The binder covers a patch of the Actinomycetes immunity protein Imm1 made of several β-strands, their neighboring loops and a few helical residues. This surface mixes nonpolar side chains, acidic groups and backbone atoms that can form hydrogen bonds.

Target sequence: MTHGRVHAYYRSEHGDNPALLQSSSDVDAMVDALLASRPSENLAALHSLERPLMPAGVPDHELLVGARGDLQVGVLGYMDDGNWVSFDPSGGRGDASYSIMGNATEFPSHSELPITLVRQAVKEFLSSGGQRPTCIQWQEPEFW

Starting minibinder, 65 residues: MVIKKENENLEVDMLPKDGGIFLLKIYNKEEKRNGWAIVEDKEAMLEVLGDKELVEALIDEYERQ

Here is the predicted structure of the unmutated complex.
Amino acid sequence: MTHGRVHAYYRSEHGDNPALLQSSSDVDAMVDALLASRPSENLAALHSLERPLMPAGVPDHELLVGARGDLQVGVLGYMDDGNWVSFDPSGGRGDASYSIMGNATEFPSHSELPITLVRQAVKEFLSSGGQRPTCIQWQEPEFW
Amino acid sequence: MVIKKENENLEVDMLPKDGGIFLLKIYNKEEKRNGWAIVEDKEAMLEVLGDKELVEALIDEYERQ
Repeated sequence: MTHGRVHAYYRSEHGDNPALLQSSSDVDAMVDALLASRPSENLAALHSLERPLMPAGVPDHELLVGARGDLQVGVLGYMDDGNWVSFDPSGGRGDASYSIMGNATEFPSHSELPITLVRQAVKEFLSSGGQRPTCIQWQEPEFW
Repeated sequence: MVIKKENENLEVDMLPKDGGIFLLKIYNKEEKRNGWAIVEDKEAMLEVLGDKELVEALIDEYERQ
């Protein structure tokens, strides 16, 4: 049984009242929402509540999750003291843009994964208490 | 666009988003670690950063854009 506590931000109302993800079905609901979203709202930011907070209640990490319904692919970005982006060595698309609340984030080539792997990675993030998922490959982007 | 400011204790990268939301990457020089915050207004930003002059510098730079 997959269980955890994650705050998710992918709609404007989440700024002061984030979505709470606790189960695999919560993760799937969020991913489904991103897949159904306009390109201007197809990226979410996630913070695990299982990690110790820095001073002033600030998270020490962030997971970005993007999804594209037309192609059934998505992306992941993981930031802590390092900076990581999902990687599919067999992928053929160039750079792709995903947006959180209207602000575009560009992901490098080879970052897009089949959506099933995106779901699996986010579920691992949830159940591991906010660790960088191990079920996918990662690349280190040249810039943040 | 990323706005970068610092004080004696913190280095802050601010990424403005639509609707007045800001994503903050906060490097704490004492702990030598990054914090990540999402703030919806200046008051929340001040609560997280604890330095009014730093907050004003970030907002002033943003408003000059």

All structures and outcomes here are computed from a structural model, so they are plausible predictions that no measurement has verified. Each candidate is made from the best design so far, called the reference, and compared with it. Swaps always refer to binder positions.

## Candidate 1: R33I

Isoleucine replaces Arg33 in the binder's fourth strand. The starting design cannot be placed reliably on the target, so the arginine's partners are unknown. The predicted affinity for R33I shows a decline from the reference. This candidate has no dependable placement either, so contacts cannot explain the loss. Arg33 stays.

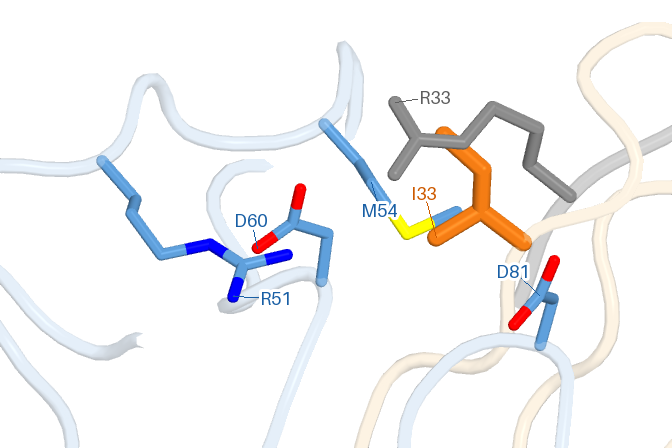
R33I near target Arg51, Met54, Asp60 and Asp81, with the old side chain gray, the new one orange and target residues blue. In every panel, a dashed line is a polar contact in that particular model; some don't hold up in repeat predictions, and the text doesn't count them.

## Candidate 2: A37M

Ala37, on the same binder strand and also without known contacts, becomes methionine. Variant A37M, modelled against the target, shows essentially no change in affinity. How the binder sits remains uncertain, and the swap is set aside.

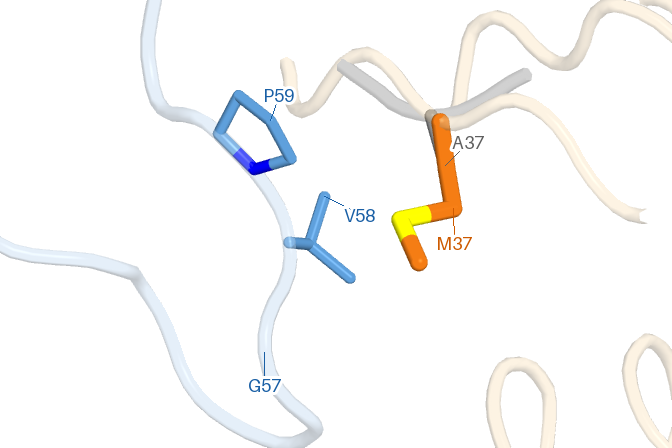
A37M beside target Gly57, Val58 and Pro59.

## Candidate 3: W36F

Trp36, another fourth-strand residue whose partners are unknown, becomes phenylalanine. With W36F, predicted binding comes out far stronger than for the reference.

The binder now has a well-defined placement. Its Phe36 rests against target Asp60, His61, Glu62, Met79 and Asp80, and forms a hydrogen bond between its own backbone and that of target Pro59. The smaller ring probably fits where tryptophan is too bulky, letting the backbones meet. This candidate becomes the reference.

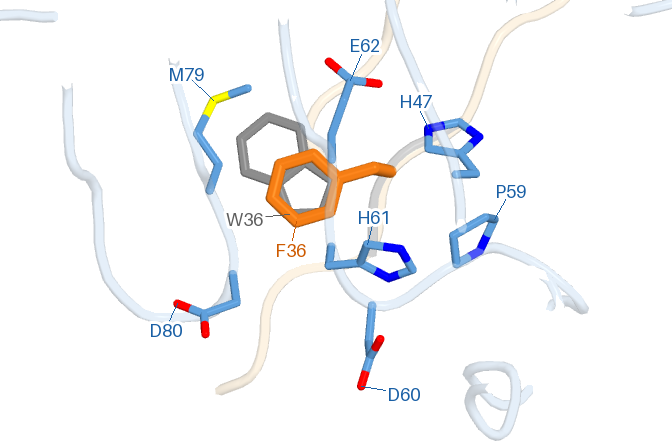
W36F among target Pro59, Asp60, His61, Glu62, Met79 and Asp80.

## Candidate 4: E40H

Glu40, in a binder loop touching target Asp16, becomes histidine. Given E40H, computed binding stays level. His40 keeps the contact and adds a hydrogen bond to that aspartate. Such a bond may gain little when water can satisfy the same groups. The reference keeps Glu40.

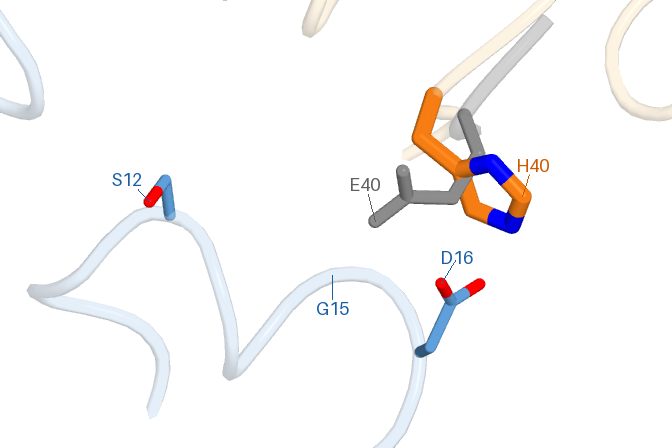
E40H with target Ser12, Gly15 and Asp16.

## Candidate 5: K17W and R33D

Lys17, in the binder's second strand, touches target Ile100 and Asn103 and hydrogen-bonds to the latter's backbone. Binder Arg33 lies against target Met54 and Asp81 and forms salt bridges with Asp60 and Asp81. If K17W and R33D are applied together, binding is expected to go down.

Trp17 contacts target Tyr9, Ala45, Ile100 and Met101, while Asp33 retains only Met54. Replacing salt bridges with a negative charge near acidic residues is a likely cause, consistent with R33I, although the tryptophan could also contribute. Neither swap is kept.

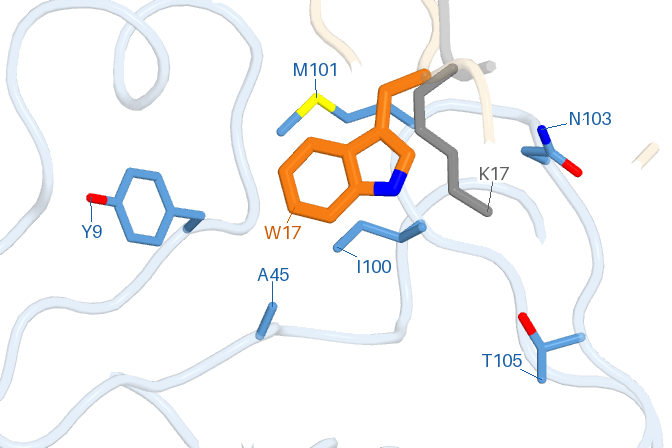
K17W with target Tyr9, Ala45, Ile100, Met101 and Asn103.

## Candidate 6: L15F

Leu15, in the binder's second strand, has no consistent target contact and becomes phenylalanine. The affinity prediction for L15F shows no real departure from the reference. The ring finds no lasting partner either, which may explain the tie, though binder Lys17 loses its hydrogen bond to target Asn103. Leu15 stays.

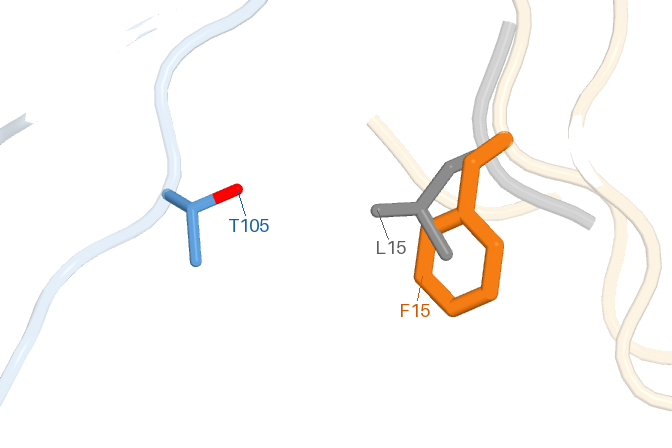
L15F near target Thr105.

## Candidate 7: V48I

Val48, in the binder's first helix, touches target Val58 and becomes isoleucine. Assessed against the target, V48I gives no appreciable change in predicted affinity. Ile48 meets the same valine, so the extra carbon apparently adds little useful packing. The reference is unchanged.

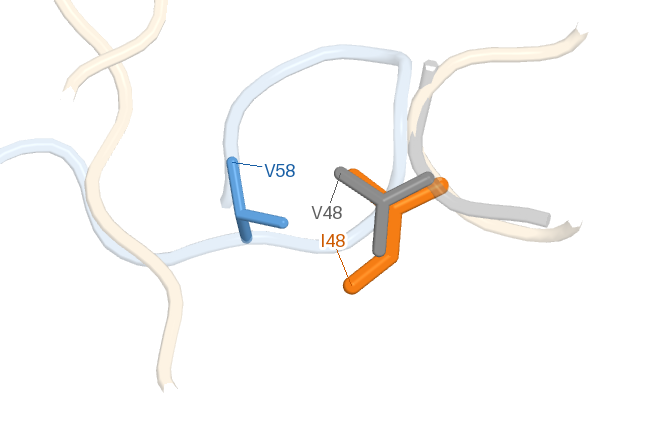
V48I beside target Val58.

## Candidate 8: N28Y

Tyrosine replaces Asn28, which sits in the binder's third strand without a regular partner on the target. With N28Y, modelled binding comes out stronger than for the reference.

Tyr28 lies against target Met54 and Pro55. Methionine and proline both pack well against aromatic rings, and the longer side chain probably buries loop surface that asparagine leaves uncovered. N28Y joins W36F in the reference.

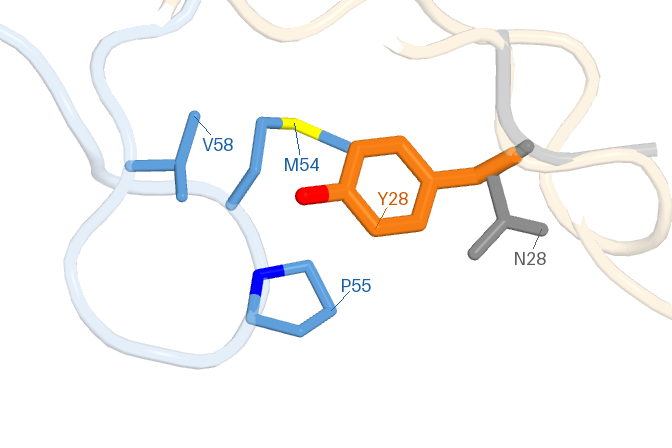
N28Y with target Met54, Pro55 and Val58.

## Candidate 9: E40Y

Binder Glu40, still touching target Asp16, now becomes tyrosine. Predicted binding to the target, given E40Y, holds steady. The ring contacts target Gly15 as well as Asp16, but these offer little nonpolar surface to bury, which may be why it does no more than histidine. The swap is not kept.

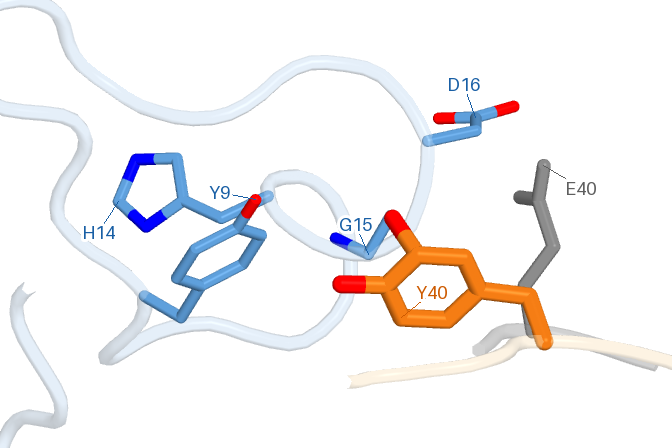
E40Y near target Tyr9, His14, Gly15 and Asp16.

## Candidate 10: L23R and E40P

Leu23, in the binder's third strand, only grazes target Glu62 and Ile100, while binder Glu40 touches target Asp16. If L23R and E40P are both applied, binding is predicted to go up.

Arg23 forms a salt bridge with target Glu62 and rests on Ile100, and Pro40 meets target Gly15 and Asp16. There are apparent costs: binder Asp41 comes near the like charge of target Asp16, binder Lys17 leaves target Asn103, and binder Asp18 loses a backbone hydrogen bond to target Met101. The salt bridge is a plausible source of the gain, but neither swap is tested alone. Both enter the reference.

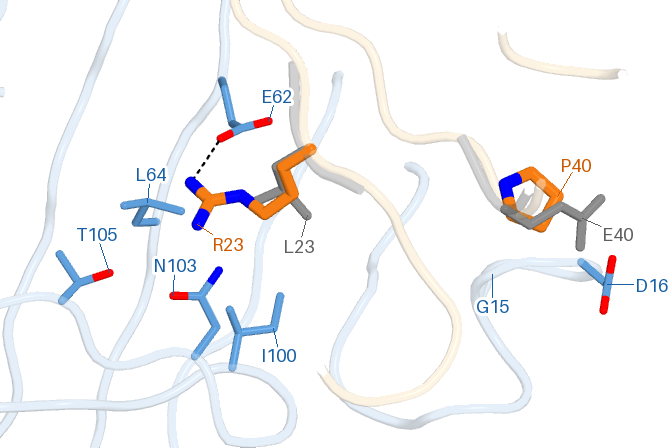
L23R and E40P with target Gly15, Asp16, Glu62, Leu64 and Ile100.

## Candidate 11: D18T

Asp18, in the binder's second strand, touches target Met101 and Gly102 and becomes threonine. The computed affinity for D18T shows a large decline from the reference.

Thr18 keeps only the Met101 contact. Binder Pro16 also loses its backbone hydrogen bond to target Asn103, and binder Pro40 parts from target Asp16. Threonine branches right next to the backbone and may shift how this strand sits, though the contacts explain the size of the loss only partly. Asp18 stays.

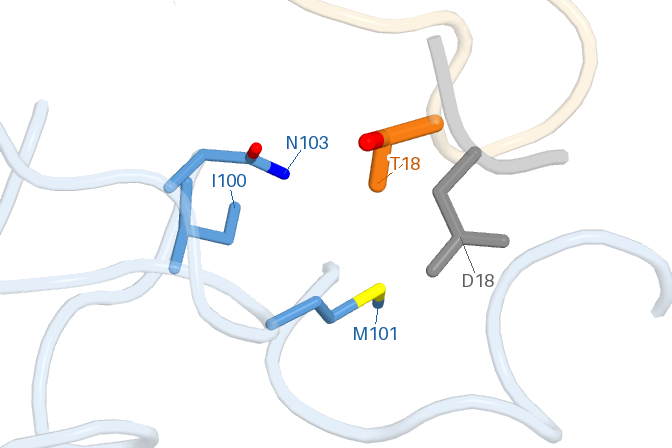
D18T near target Ile100, Met101 and Asn103, with the old binder laid onto the new pose.

## Candidate 12: K17L

Binder Lys17, which no longer holds a stable target contact in the reference, becomes leucine. Variant K17L, modelled against the target, shows a gain in affinity.

Leu17 nestles against target Ile100 and Met101, a nonpolar pair that probably suits it better than a charged lysine. Binder Asp18 regains its backbone hydrogen bond to Met101, and binder Leu15 and Ile21 reach target Asn103 and Ser12, respectively. Some packing against target Gly102, Val58 and His47 is lost. K17L is carried forward.

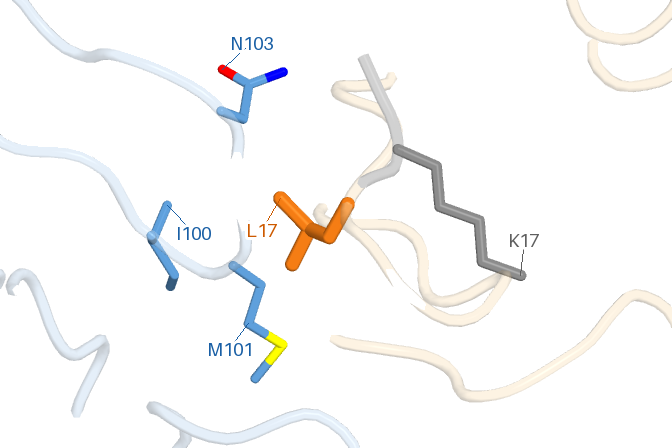
K17L with target Ile100, Met101 and Asn103.

## Candidate 13: D18W

Tryptophan replaces binder Asp18, which now touches target Met101 and pairs with its backbone. With D18W, predicted binding comes out about equal to the reference.

Trp18 preserves both interactions and also reaches target Ser40, Glu41 and Gly102. Read alongside D18T, made on an earlier reference, this suggests that backbone arrangement matters more here than charge or size. The swap is set aside.

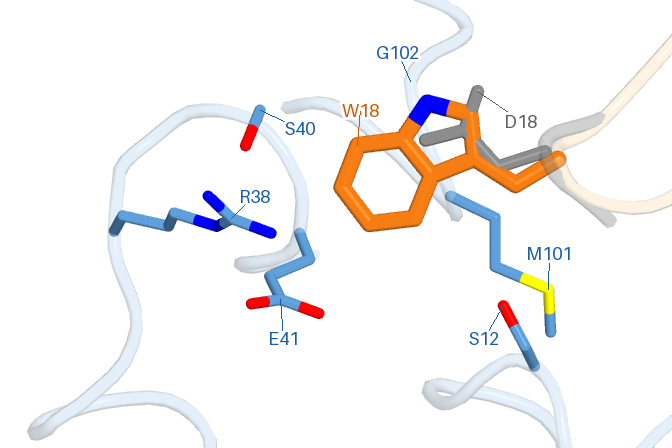
D18W among target Ser40, Glu41, Met101 and Gly102.

## Candidate 14: I38V

Ile38, in the binder's fourth strand, leans on target Tyr9 and is shortened to valine. Given I38V, modelled binding stays level. Val38 still reaches the tyrosine, so the missing carbon seems dispensable. The reference retains Ile38.

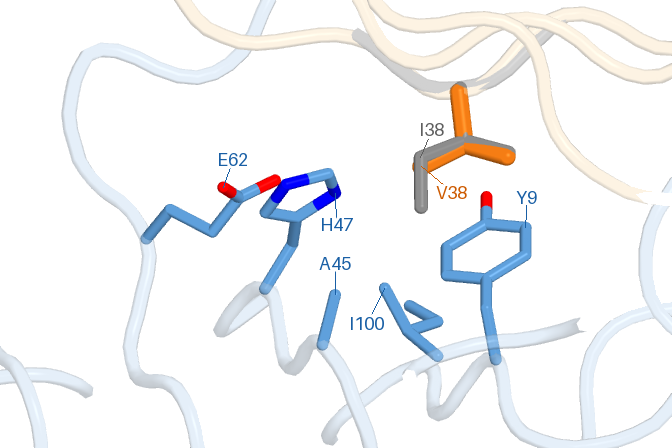
I38V with target Tyr9, Ala45, His47, Glu62 and Ile100.

## Candidate 15: P40K

Binder Pro40, against target Gly15 and Asp16, becomes lysine. If P40K is applied, binding is expected to stay flat. Lys40 keeps both contacts and adds a salt bridge to the aspartate. The cost of shedding water and restraining a flexible side chain may cancel that attraction. Pro40 stays.

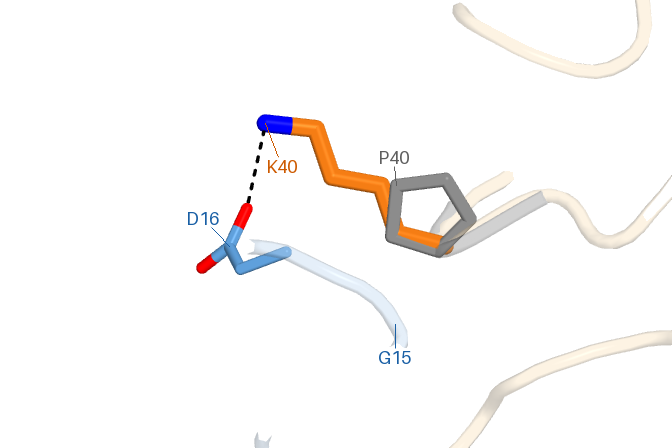
P40K beside target Gly15 and Asp16.

## Candidate 16: L17F

Binder Leu17, resting on target Ile100 and Met101, becomes phenylalanine. The predicted affinity for L17F shows no clear departure from the reference.

Phe17 keeps both partners and adds target Asn103, and binder Ile38 regains target His47. Meanwhile, binder Pro16 loses its hydrogen bond to Asn103, and binder Arg23 loses a contact with target Leu64. These changes may offset one another, with either nonpolar residue covering the patch adequately. Leu17 is retained.

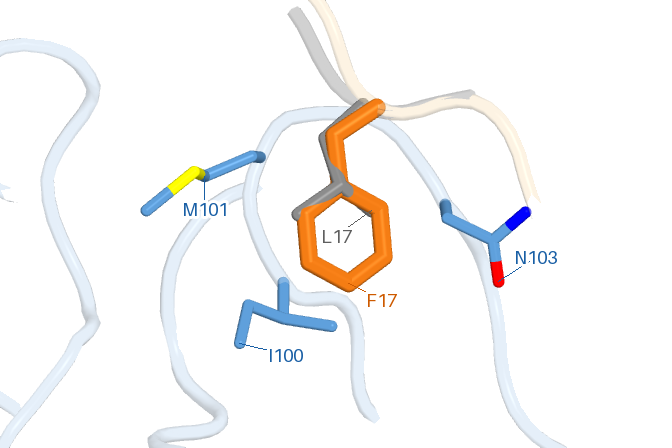
L17F with target Ile100, Met101 and Asn103.

## Candidate 17: I26T

Ile26, in the binder's third strand, sits against target Val58 and becomes threonine. Variant I26T, evaluated against the target, shows a large loss in predicted affinity.

Thr26 makes no lasting target contact, and the binder adopts a different pose. The smaller, more polar side chain probably removes hydrophobic support that helps position the binder. Ile26 stays.

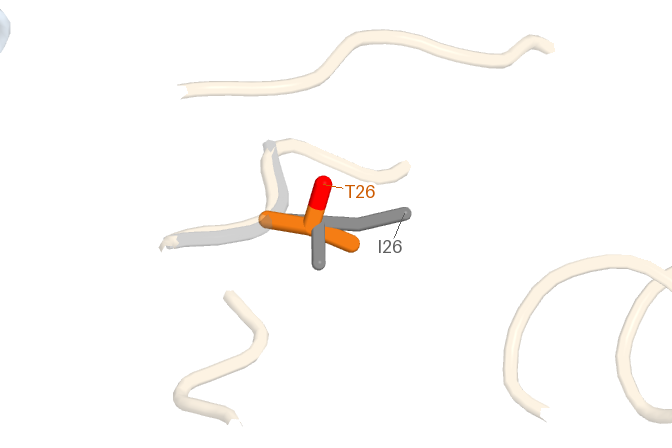
I26T with the old binder laid onto the new pose and no target residue close enough to draw.

## The best design

Candidate 12 is the overall best. It carries K17L, L23R, N28Y, W36F and E40P, and its predicted binding is far stronger than that of the start, with a confidently modelled interface.

Final sequence: MVIKKENENLEVDMLPLDGGIFRLKIYYKEEKRNGFAIVPDKEAMLEVLGDKELVEALIDEYERQ

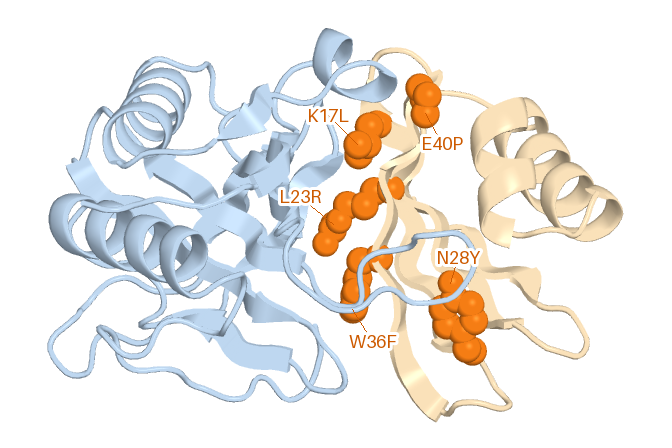
The whole final complex, with the target pale blue, the binder pale orange and side chains that differ from the start as orange spheres.

## What Imm1 wants from a binder

The predictions favor well-fitted nonpolar side chains on the binder's strands. The clearest case is phenylalanine at 36, where the backbone pairs with target Pro59. They also favor isoleucine at 26 against target Val58, tyrosine at 28 against target Met54 and Pro55, and leucine or phenylalanine at 17 against target Ile100 and Met101.

Positive charge appears useful in particular places: binder Arg33 meets target Asp60 and Asp81, and binder Arg23 meets target Glu62, although its benefit is seen only together with E40P. Position 40 tolerates varied chemistry, and neither a hydrogen bond nor a salt bridge to target Asp16 improves predicted binding. The nonpolar swaps at binder positions 15, 37, 38 and 48 also make little difference.

The predictions argue against tryptophan at binder position 36, threonine at 18 or 26, and giving up Arg33. Extra bulk alone earns little: the favored side chains cover the target's nonpolar patches while leaving room for backbone hydrogen bonds to its Pro59 and Met101.